# Mutating a nanobody against a PG0870-related protein from Bacteroides

The target was a PG0870-related protein from Bacteroides, possibly just one domain of it, and the binder was a 115-residue nanobody.

Target sequence: MEKEYRYSLDNRRGANFIHICPNCGKRKFKRYIDNTTMEYIAEDVGKCNRLIKCGFHKPPKVHFQEHPEEKTKRNELYRKKKATKIPN

Starting nanobody: QVQLQESGGGLVQAGGSLRLSCAASGSISRIYYMTWYRQAPGKQREWVATMYRGGGTNYASSVEGRFTLSRDNAKNTVYLQMNSLKPEDTAVYYCNLYDNYNTYWGQGTQVTVSS

Co-folded model of the target and the binder:
């Protein structure tokens, strides 16, 4: 079952799913997943849980404005996965 | 609103150095980071390097070890020291500021590296 959003913050619990914030250096950073591939978008694409002292948030939209070629590649992969899905 | 002004571009021989500046002015958020991009003629815009507000830096692999970010917080200015320049570094260099809500762009500064 596909998720409603193509990109979302990784909501899995555990030490392996929280990362070093690129802005503050604390291990309080949740990264965004591409729900088509279940892979992280980039190391600096996410949200820091230190809302008051840090507040860093880099959403996928900003990343793809910075990297338009990556957006093109991901859209092509998404279309291929849609085209190869065969209903049972 | 935020305004960005790049400076420091020019013509330099291969192996030489330049220092770019990006000065931010206006209503600057306490939460922001600044990024350098470049675009060569006929090519897509390429990310170069990012300076996070907390002082962290990240570099594209093509420039790591040759380019260095620094900043002057009193002037809201980020610097890009470009050493060991190659003809492939020829491009218009753009400064960008993201403040968790808005993205702002400078007008760019030309860097030309002759062989």
């Amino acid at each position: 079952m596909e998720k409603e959003y193509r990109y979302s913050l990784d909501n899995r619990r555990g030490a392996n799913f929280i990362h070093i914030c690129p802005n503050c250096g604390k291990r309080k950073f949740k990264r965004y997943i591409d729900n088509t591939t279940m892979e992280y978008i980039a190391e600096d694409v996410g949200k820091c849980n230190r809302l008051i002292k840090c507040g860093f948030h880099k959403p996928p939209k900003v990343h793809f404005q910075e990297h338009p070629e990556e957006k093109t590649k991901r859209n092509e992969l998404y279309r291929k996965k849609k085209a190869t899905k065969i209903p049972n | 609103q935020v305004q960005l002004q790049e400076s420091g571009g020019g013509l330099v021989q291969a192996g030489g150095s330049l220092r770019l500046s990006c000065a931010a002015s206006g209503s600057i958020s306490r939460i922001y980071y600044m990024t350098w991009y470049r675009q060569a003629p006929g090519k897509q815009r390429e990310w170069v390097a990012t300076m996070y507000r907390g002082g962290g830096t990240n570099y594209a692999s093509s420039v790591e070890g040759r380019f260095t970010l620094s900043r002057d917080n009193a002037k809201n200015t980020v610097y890009l020291q470009m050493n060991s320049l190659k003809p492939e570094d020829t491009a218009v260099y753009y400064c960008n500021l993201y403040d968790n809500y808005n993205t702002y762009w400078g007008q760019g500064t030309q860097v030309t590296v002759s062989s």

The site comprised loop residues Ile20 to Gly25, Asp44, Cys54 to Pro59 and His67, together with the helical Val62, Gln65 and Glu66. Numbering runs sequentially along each chain, without an antibody scheme.

All structures and binding outcomes here were computed, not measured. Each mutant was made from the best design so far, the baseline, and compared with it. The first baseline was the starting nanobody, which could not be placed on the target with confidence.

## 1. Y52E

The binder with Y52E was predicted to underperform the baseline. An aromatic ring in CDR2 gave way to an acid, but neither version docked reliably, so contacts could not explain the drop. The mutation was discarded.

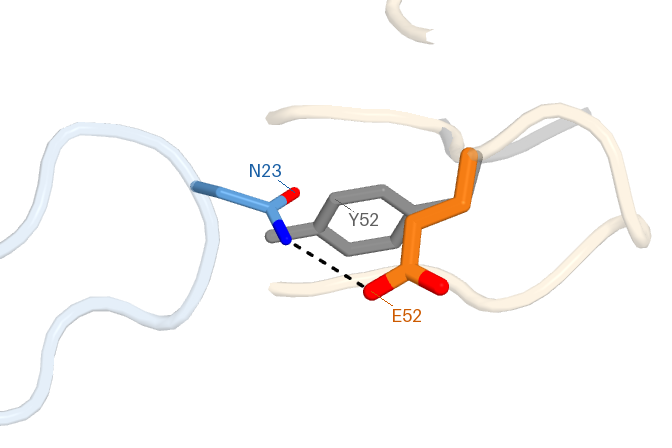
Y52E near target Asn23, with the old binder laid onto the new pose; in the close-ups the old side chain is gray, the new one orange and target residues blue. Only one of the repeated predictions is pictured each time, with dashes for its possible hydrogen bonds; the description keeps to bonds found in a majority of the models.

## 2. I31L and Y52K

With I31L in CDR1 and Y52K in CDR2 introduced, predicted affinity fell. Again there was no trustworthy pose. Both charges had now been tried at binder position 52 without benefit, hinting that the tyrosine was useful, although Leu31 may have contributed here. Neither mutation was kept.

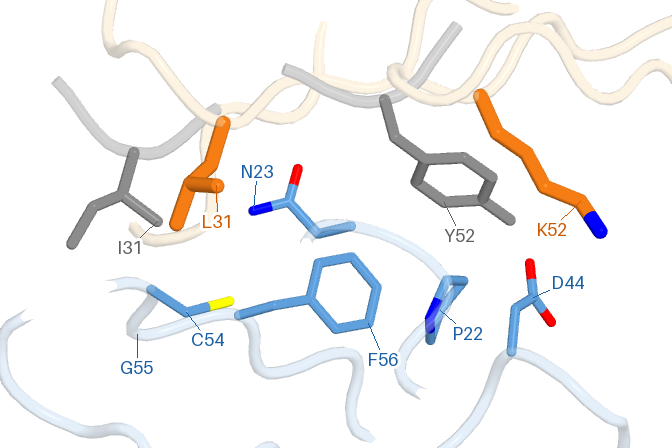
Y52K and I31L, with target Pro22, Asn23, Asp44 and Cys54 to Phe56.

## 3. I31R and R53K

Introducing I31R and R53K left predicted affinity essentially unchanged. Contacts could now be assigned: Arg31 in CDR1 lay against target Cys54 and Gly55, while Lys53 in CDR2 grazed target Pro22 and Asn23. This modest footprint brought no clear advantage, and the starting sequence remained the baseline.

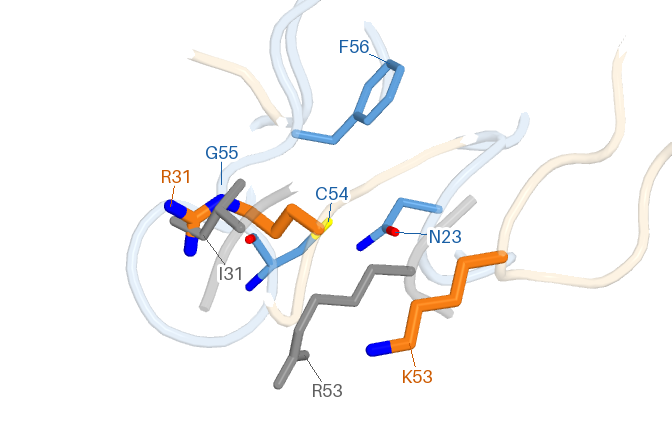
I31R and R53K, with target Asn23, Cys54, Gly55 and Phe56.

## 4. G56R

The binder with G56R was predicted to outbind the baseline by a wide margin. Where there had been no dependable pose, the new CDR2 arginine rested on target Pro22. Glycine has no side chain to offer, whereas arginine's long aliphatic stem can cover a proline ring. That added surface may have helped the nanobody settle, as may the loss of glycine's flexibility. This mutant became the baseline.

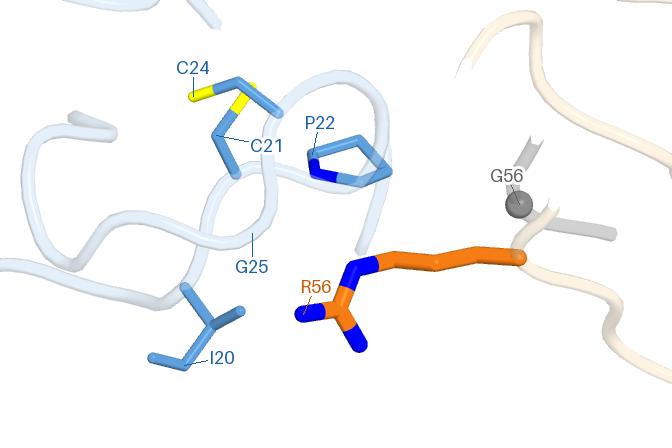
G56R, with target Ile20, Cys21, Pro22, Cys24 and Gly25.

## 5. R56W

With R56W introduced, predicted affinity held steady. Tryptophan kept the contact with target Pro22 and also reached Ile20, Glu43 and Asp44, but the pose shifted. Binder Arg30 gained a hydrogen bond to the backbone of target Ile52, and binder Ile31 met target Cys54 and Gly55. In exchange, binder Tyr32 left target Gly55 and Phe56, and binder Tyr37 lost its hydrogen bond to target Glu66.

Two such different residues performing alike suggested that position 56 benefited from a substantial side chain and did not require a charge. Arg56 stayed.

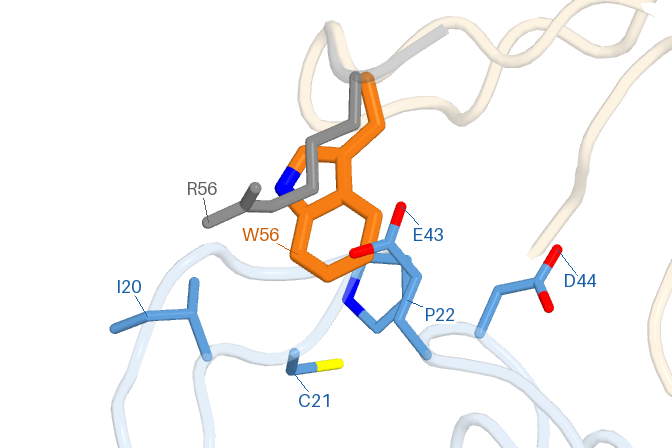
R56W, with the old binder laid onto the new pose and target Ile20, Cys21, Pro22, Glu43 and Asp44 drawn.

## 6. Y32D and T103I

Introducing Y32D and T103I increased predicted affinity. In CDR1, Tyr32 had packed against target Asn23, Gly55 and Phe56 and hydrogen-bonded to the Cys54 backbone; aspartate only brushed Asn23 and Phe56. In CDR3, Thr103 had skimmed target Val62, Gln65 and Glu66, whereas isoleucine sat firmly against Val62 and Glu66.

Elsewhere, binder Arg53 took up a hydrogen bond to the target's Cys54 backbone, binder Tyr52 gained packing on target Asn23, and binder Asn96 bonded to target Glu66. Binder Arg56 lost its packing on target Pro22. Isoleucine may have suited the helix surface, or the smaller aspartate may have made room for CDR2, but the effects could not be separated. Both mutations entered the baseline.

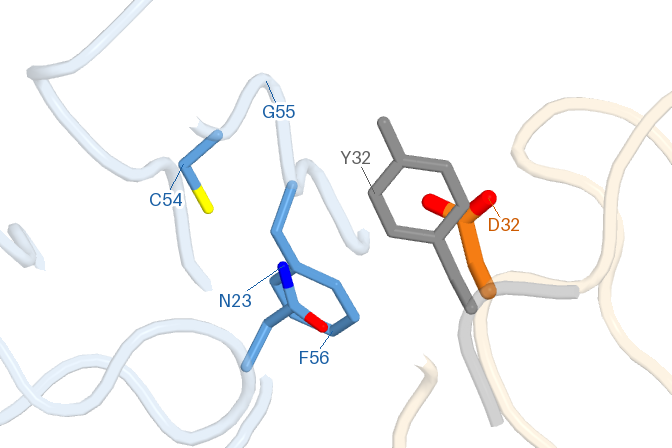
Y32D, with target Asn23, Cys54, Gly55 and Phe56.

## 7. Y33D

The binder with Y33D was predicted to fall far short of the baseline. Tyr33 in CDR1 had packed against target Phe56, Lys58 and Glu66 while hydrogen-bonding to the latter two. With aspartate, no reliable pose remained. The short acid probably could not span these partners and may have been repelled by Glu66. Tyr33 was retained.

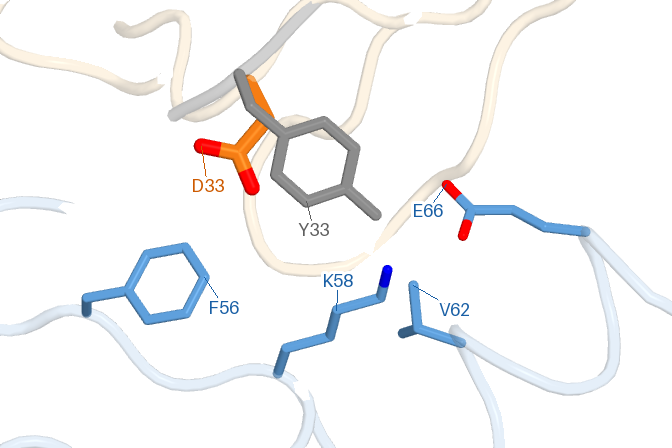
Y33D laid onto the earlier design's pose, with target Phe56, Lys58, Val62 and Glu66.

## 8. Y52V

With Y52V introduced, predicted affinity fell sharply. Binder Tyr52 had contacted target Pro22, Asn23, Asp44 and Phe56 and hydrogen-bonded to Asp44, tying together three separate stretches of loop. The valine mutant no longer docked convincingly and was rejected. Like the glutamate and lysine tried earlier, valine lacks a broad ring with a hydroxyl at its tip, which seemed to be what this spot favored.

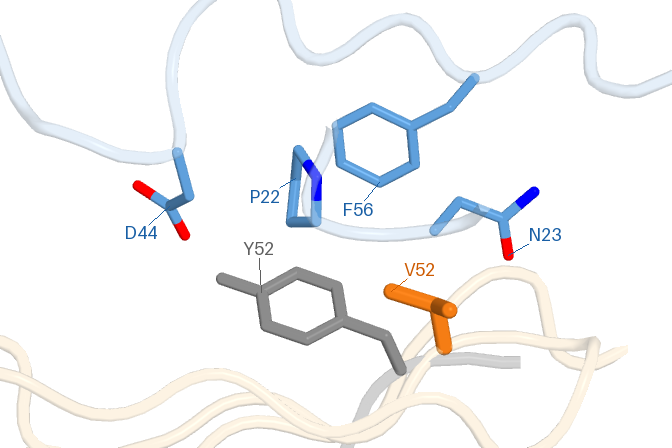
Y52V, with target Pro22, Asn23, Asp44 and Phe56.

## 9. Y33V

Introducing Y33V greatly decreased predicted affinity. Valine still touched target Phe56 but lost the tyrosine's packing and hydrogen bonds with Lys58 and Glu66. Binder Tyr37 also lost its packing on target Glu66, binder Asn96 its hydrogen bond to that residue, and binder Gln44 its contact with target Glu69. A small hydrophobic group was apparently not enough to hold this region together, and the baseline stood.

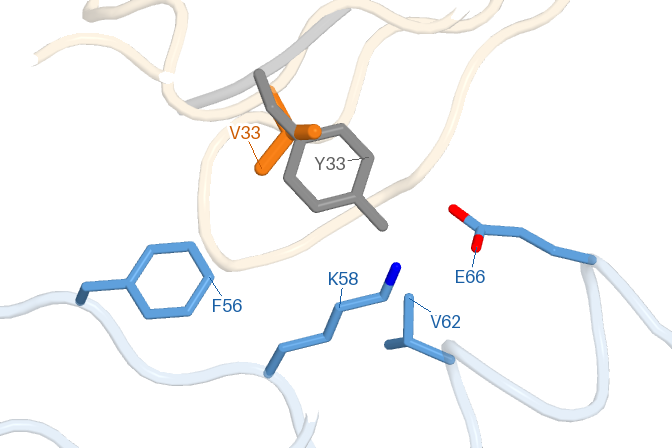
Y33V, with target Phe56, Lys58, Val62 and Glu66.

## 10. D99W

The binder with D99W was predicted to outbind the baseline. Neither aspartate nor tryptophan at this CDR3 position made a persistent contact with the target. Nearby, however, binder Tyr101 gained a hydrogen bond to target His57 and packing against His57 and Pro59, while binder Gln44 left target Glu69. The benefit was presumably indirect, perhaps through a change in how CDR3 presented Tyr101. Trp99 was carried forward.

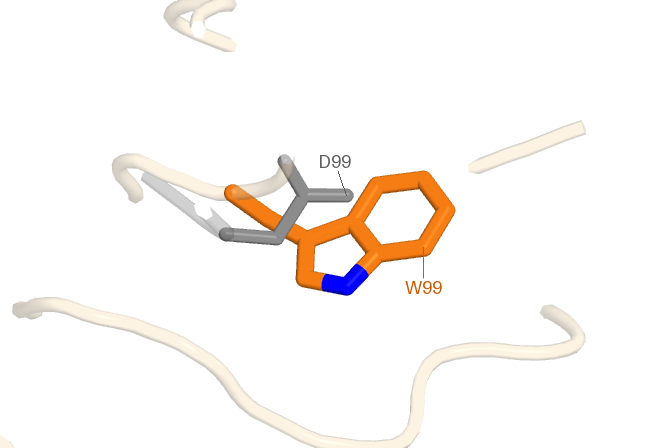
D99W, with no target residue close enough to be drawn.

## 11. Y33W

With Y33W introduced, predicted affinity dropped steeply. Tryptophan preserved the tyrosine's packing against target Phe56 and Lys58 but not its hydrogen bonds to Lys58 and Glu66. Binder Asp32 also left target Phe56, and the backbone of binder Tyr101 lost its bond to target Gln65.

Aromatic character alone did not suffice. Tyrosine's hydroxyl can both donate and accept, suiting a neighboring lysine and glutamate, whereas the bulkier indole has only an NH donor. The mutation was not kept.

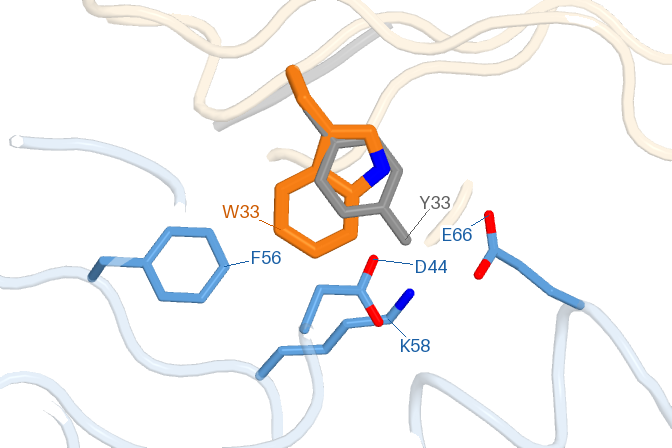
Y33W, with target Asp44, Phe56, Lys58 and Glu66.

## 12. Y33R

Introducing Y33R decreased predicted affinity. Arginine traded the tyrosine's contacts for salt bridges to target Asp44 and Glu66, but brought its positive charge close to target Lys58. Binder Asn96 now packed against target Glu66 instead of hydrogen-bonding to it, and binder Tyr98 reached target Phe56. The Asp32 contact and Tyr101 backbone bond lost with tryptophan disappeared here too.

The salt bridges may explain why this loss was milder than the others at position 33. Still, a neutral tyrosine seemed the best fit among mixed charges, and it stayed.

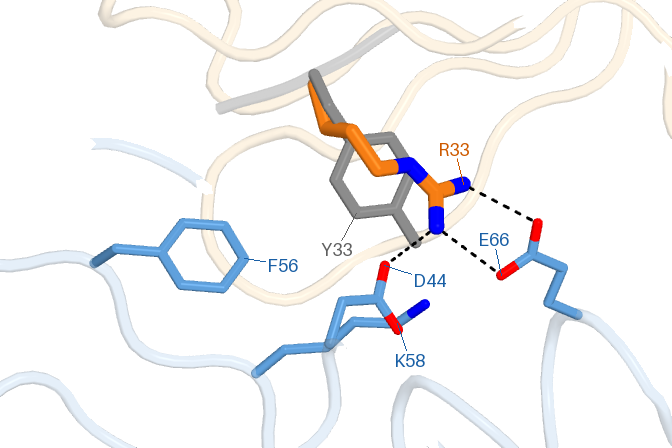
Y33R, with target Asp44, Phe56, Lys58 and Glu66.

## 13. Y98G

The binder with Y98G was predicted to underperform the baseline. Tyr98 in CDR3 had hydrogen-bonded to the backbone of target His57 and lain against Lys58 and Val62; glycine made no lasting contact. Binder Asp32 and Tyr33 both lost their packing on target Phe56, and the Tyr101 backbone released target Gln65. The ring thus appeared to support its neighbors as well as make its own contacts. It was retained.

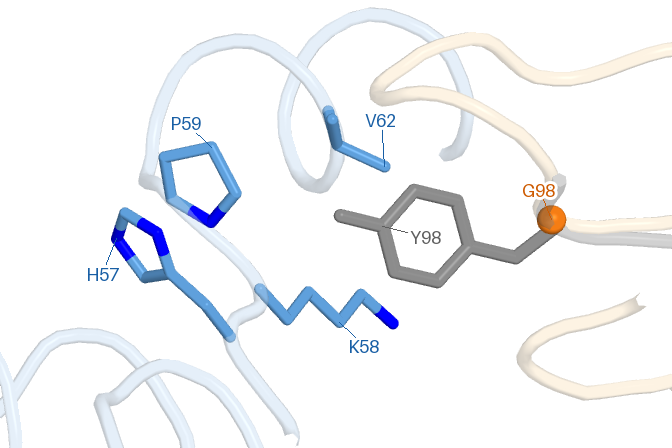
Y98G, with target His57, Lys58, Pro59 and Val62.

## 14. Y98D

With Y98D introduced, predicted affinity fell markedly. The pose became uncertain, leaving no identifiable replacement for the tyrosine's contacts with target His57, Lys58 and Val62. Aspartate fared worse than glycine despite the nearby lysine, possibly because it added the cost of burying a charge to the loss of the ring. The baseline was unchanged.

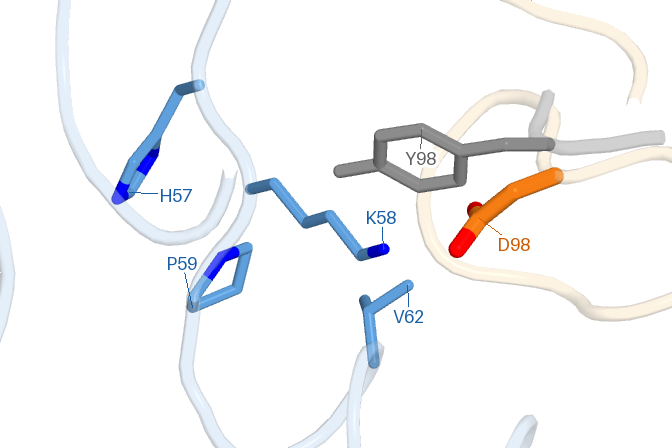
Y98D laid onto the earlier design's pose, with target His57, Lys58, Pro59 and Val62.

## 15. T35H and Y98K

Introducing T35H and Y98K greatly decreased predicted affinity. In CDR1, His35 hydrogen-bonded to target Glu66, which threonine had only grazed. Lys98 kept the tyrosine's bond to the target's His57 backbone and its contact with Val62, but lost the packing on Lys58. Meanwhile, binder Tyr37 lost both its hydrogen bond and its packing with target Glu66, and binder Asp32 left target Phe56.

Histidine may have displaced an existing partner of Glu66, and lysine may have been unwelcome near another lysine. Neither could be blamed alone, and both were discarded.

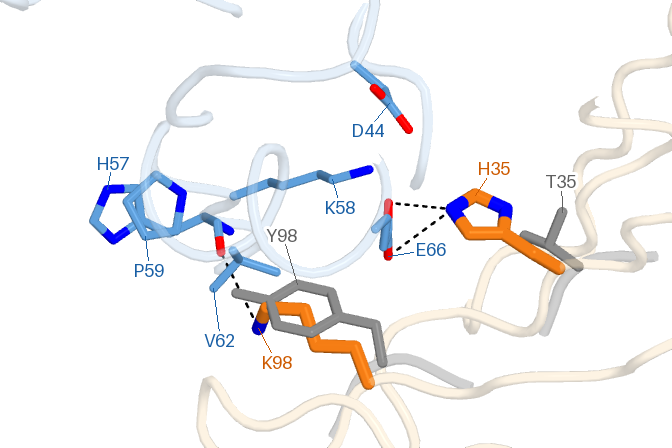
Y98K and T35H, with target Asp44, His57 to Pro59, Val62 and Glu66.

## 16. Y101F

The binder with Y101F was predicted to match the baseline. Phenylalanine gave up the hydrogen bond to target His57 but preserved the packing on His57, Pro59 and Val62 and the backbone bond to Gln65. The hydroxyl therefore seemed dispensable at this CDR3 position. With no clear gain, Tyr101 stayed.

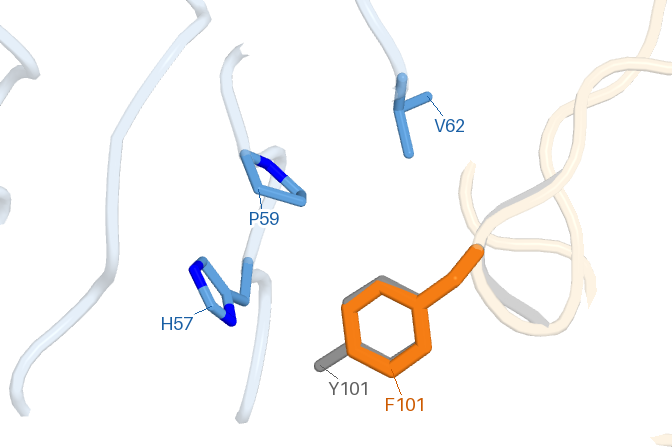
Y101F, with target His57, Pro59 and Val62.

## 17. G54N and N102D

With G54N and N102D introduced, predicted affinity fell substantially. In CDR2, Gly54 had bonded through its backbone to target Asn23; asparagine bonded to that residue's backbone through both main chain and side chain, and packed against it. In CDR3, Asp102 lost the faint contact that Asn102 had made with target Gln65. Binder Asn96 lost its bond to target Glu66, and binder Tyr101 lost its bond to target His57 and its packing on Pro59.

The extra CDR2 contacts thus came with a looser CDR3. Either a strained CDR2 turn or the added negative charge could have been responsible, and neither mutation was kept.

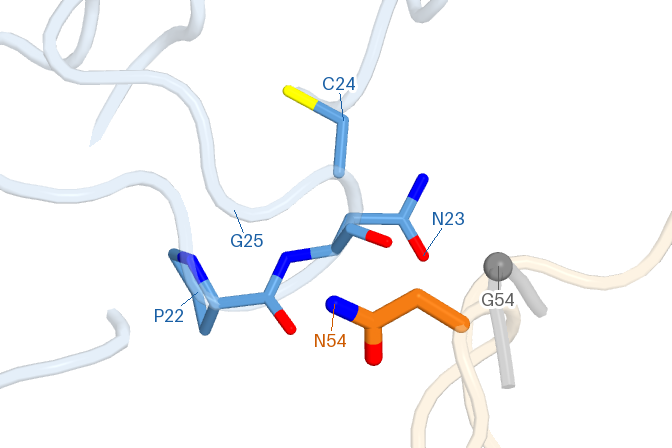
G54N, with target Pro22, Asn23, Cys24 and Gly25.

## 18. D32Q

Introducing D32Q left predicted affinity about the same. Glutamine rested against target Phe56 just as aspartate had, suggesting that this CDR1 position did not need a negative charge. Asp32 remained.

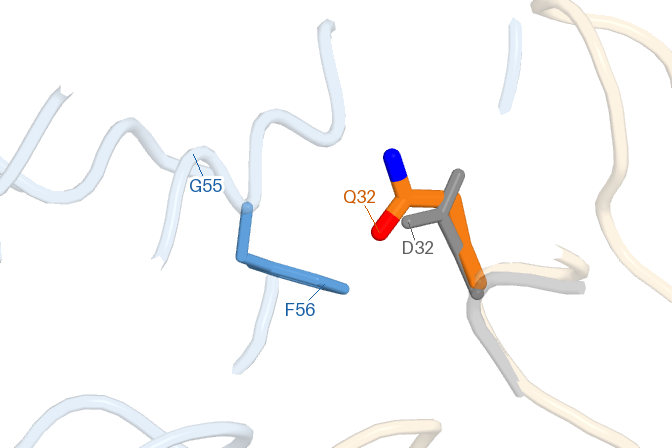
D32Q, with target Gly55 and Phe56.

## The resulting design

The best design was mutant 10, carrying Y32D, G56R, D99W and T103I. It had a confidently modelled interface and was predicted to bind far better than the starting nanobody.

Final sequence: QVQLQESGGGLVQAGGSLRLSCAASGSISRIDYMTWYRQAPGKQREWVATMYRGGRTNYASSVEGRFTLSRDNAKNTVYLQMNSLKPEDTAVYYCNLYWNYNIYWGQGTQVTVSS

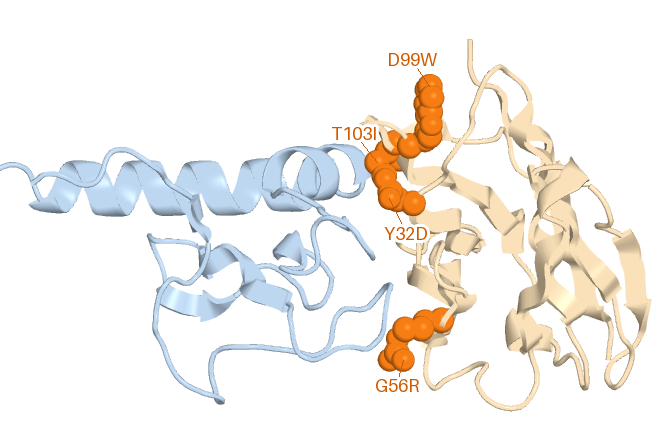
The whole final complex, with the target pale blue, the binder pale orange and side chains that differ from the start as orange spheres.

## What this target wants from a binder

The predictions favored three binder tyrosines at the heart of the interface. Tyr33 joined target Phe56, Lys58 and Glu66; Tyr52 spanned target Pro22, Asn23, Asp44 and Phe56; and Tyr98 covered target Lys58 and Val62 while bonding to the His57 backbone. Every mutant that replaced one of them had lower predicted affinity.

At the target's Pro22 to Gly25 loop, they favored a large side chain at binder position 56, with arginine and tryptophan about equal. In the final model, Arg56 bonded to the Pro22 backbone and lay along Asn23 to Gly25, while the backbones of binder Arg53 and Gly54 held target Asn23.

Toward the target's helix, the favored design offered hydrophobic packing and neutral hydrogen-bond donors. Either tyrosine or phenylalanine served at binder position 101. Binder Ile103 covered target Val62, Gln65 and Glu66, although it was only tested together with Y32D. Binder Tyr33, Tyr37 and Asn96 all hydrogen-bonded to target Glu66, with framework Trp105 packed alongside. Tryptophan was preferred to aspartate at binder position 99 despite making no steady contact, and position 32 accepted aspartate or glutamine.

The predictions argued against shrinking the central tyrosines, replacing them with charged residues or substituting tryptophan at position 33. They also gave little reason to pursue a new salt bridge or hydrogen bond at the expense of existing contacts, particularly those around target Phe56 and Glu66.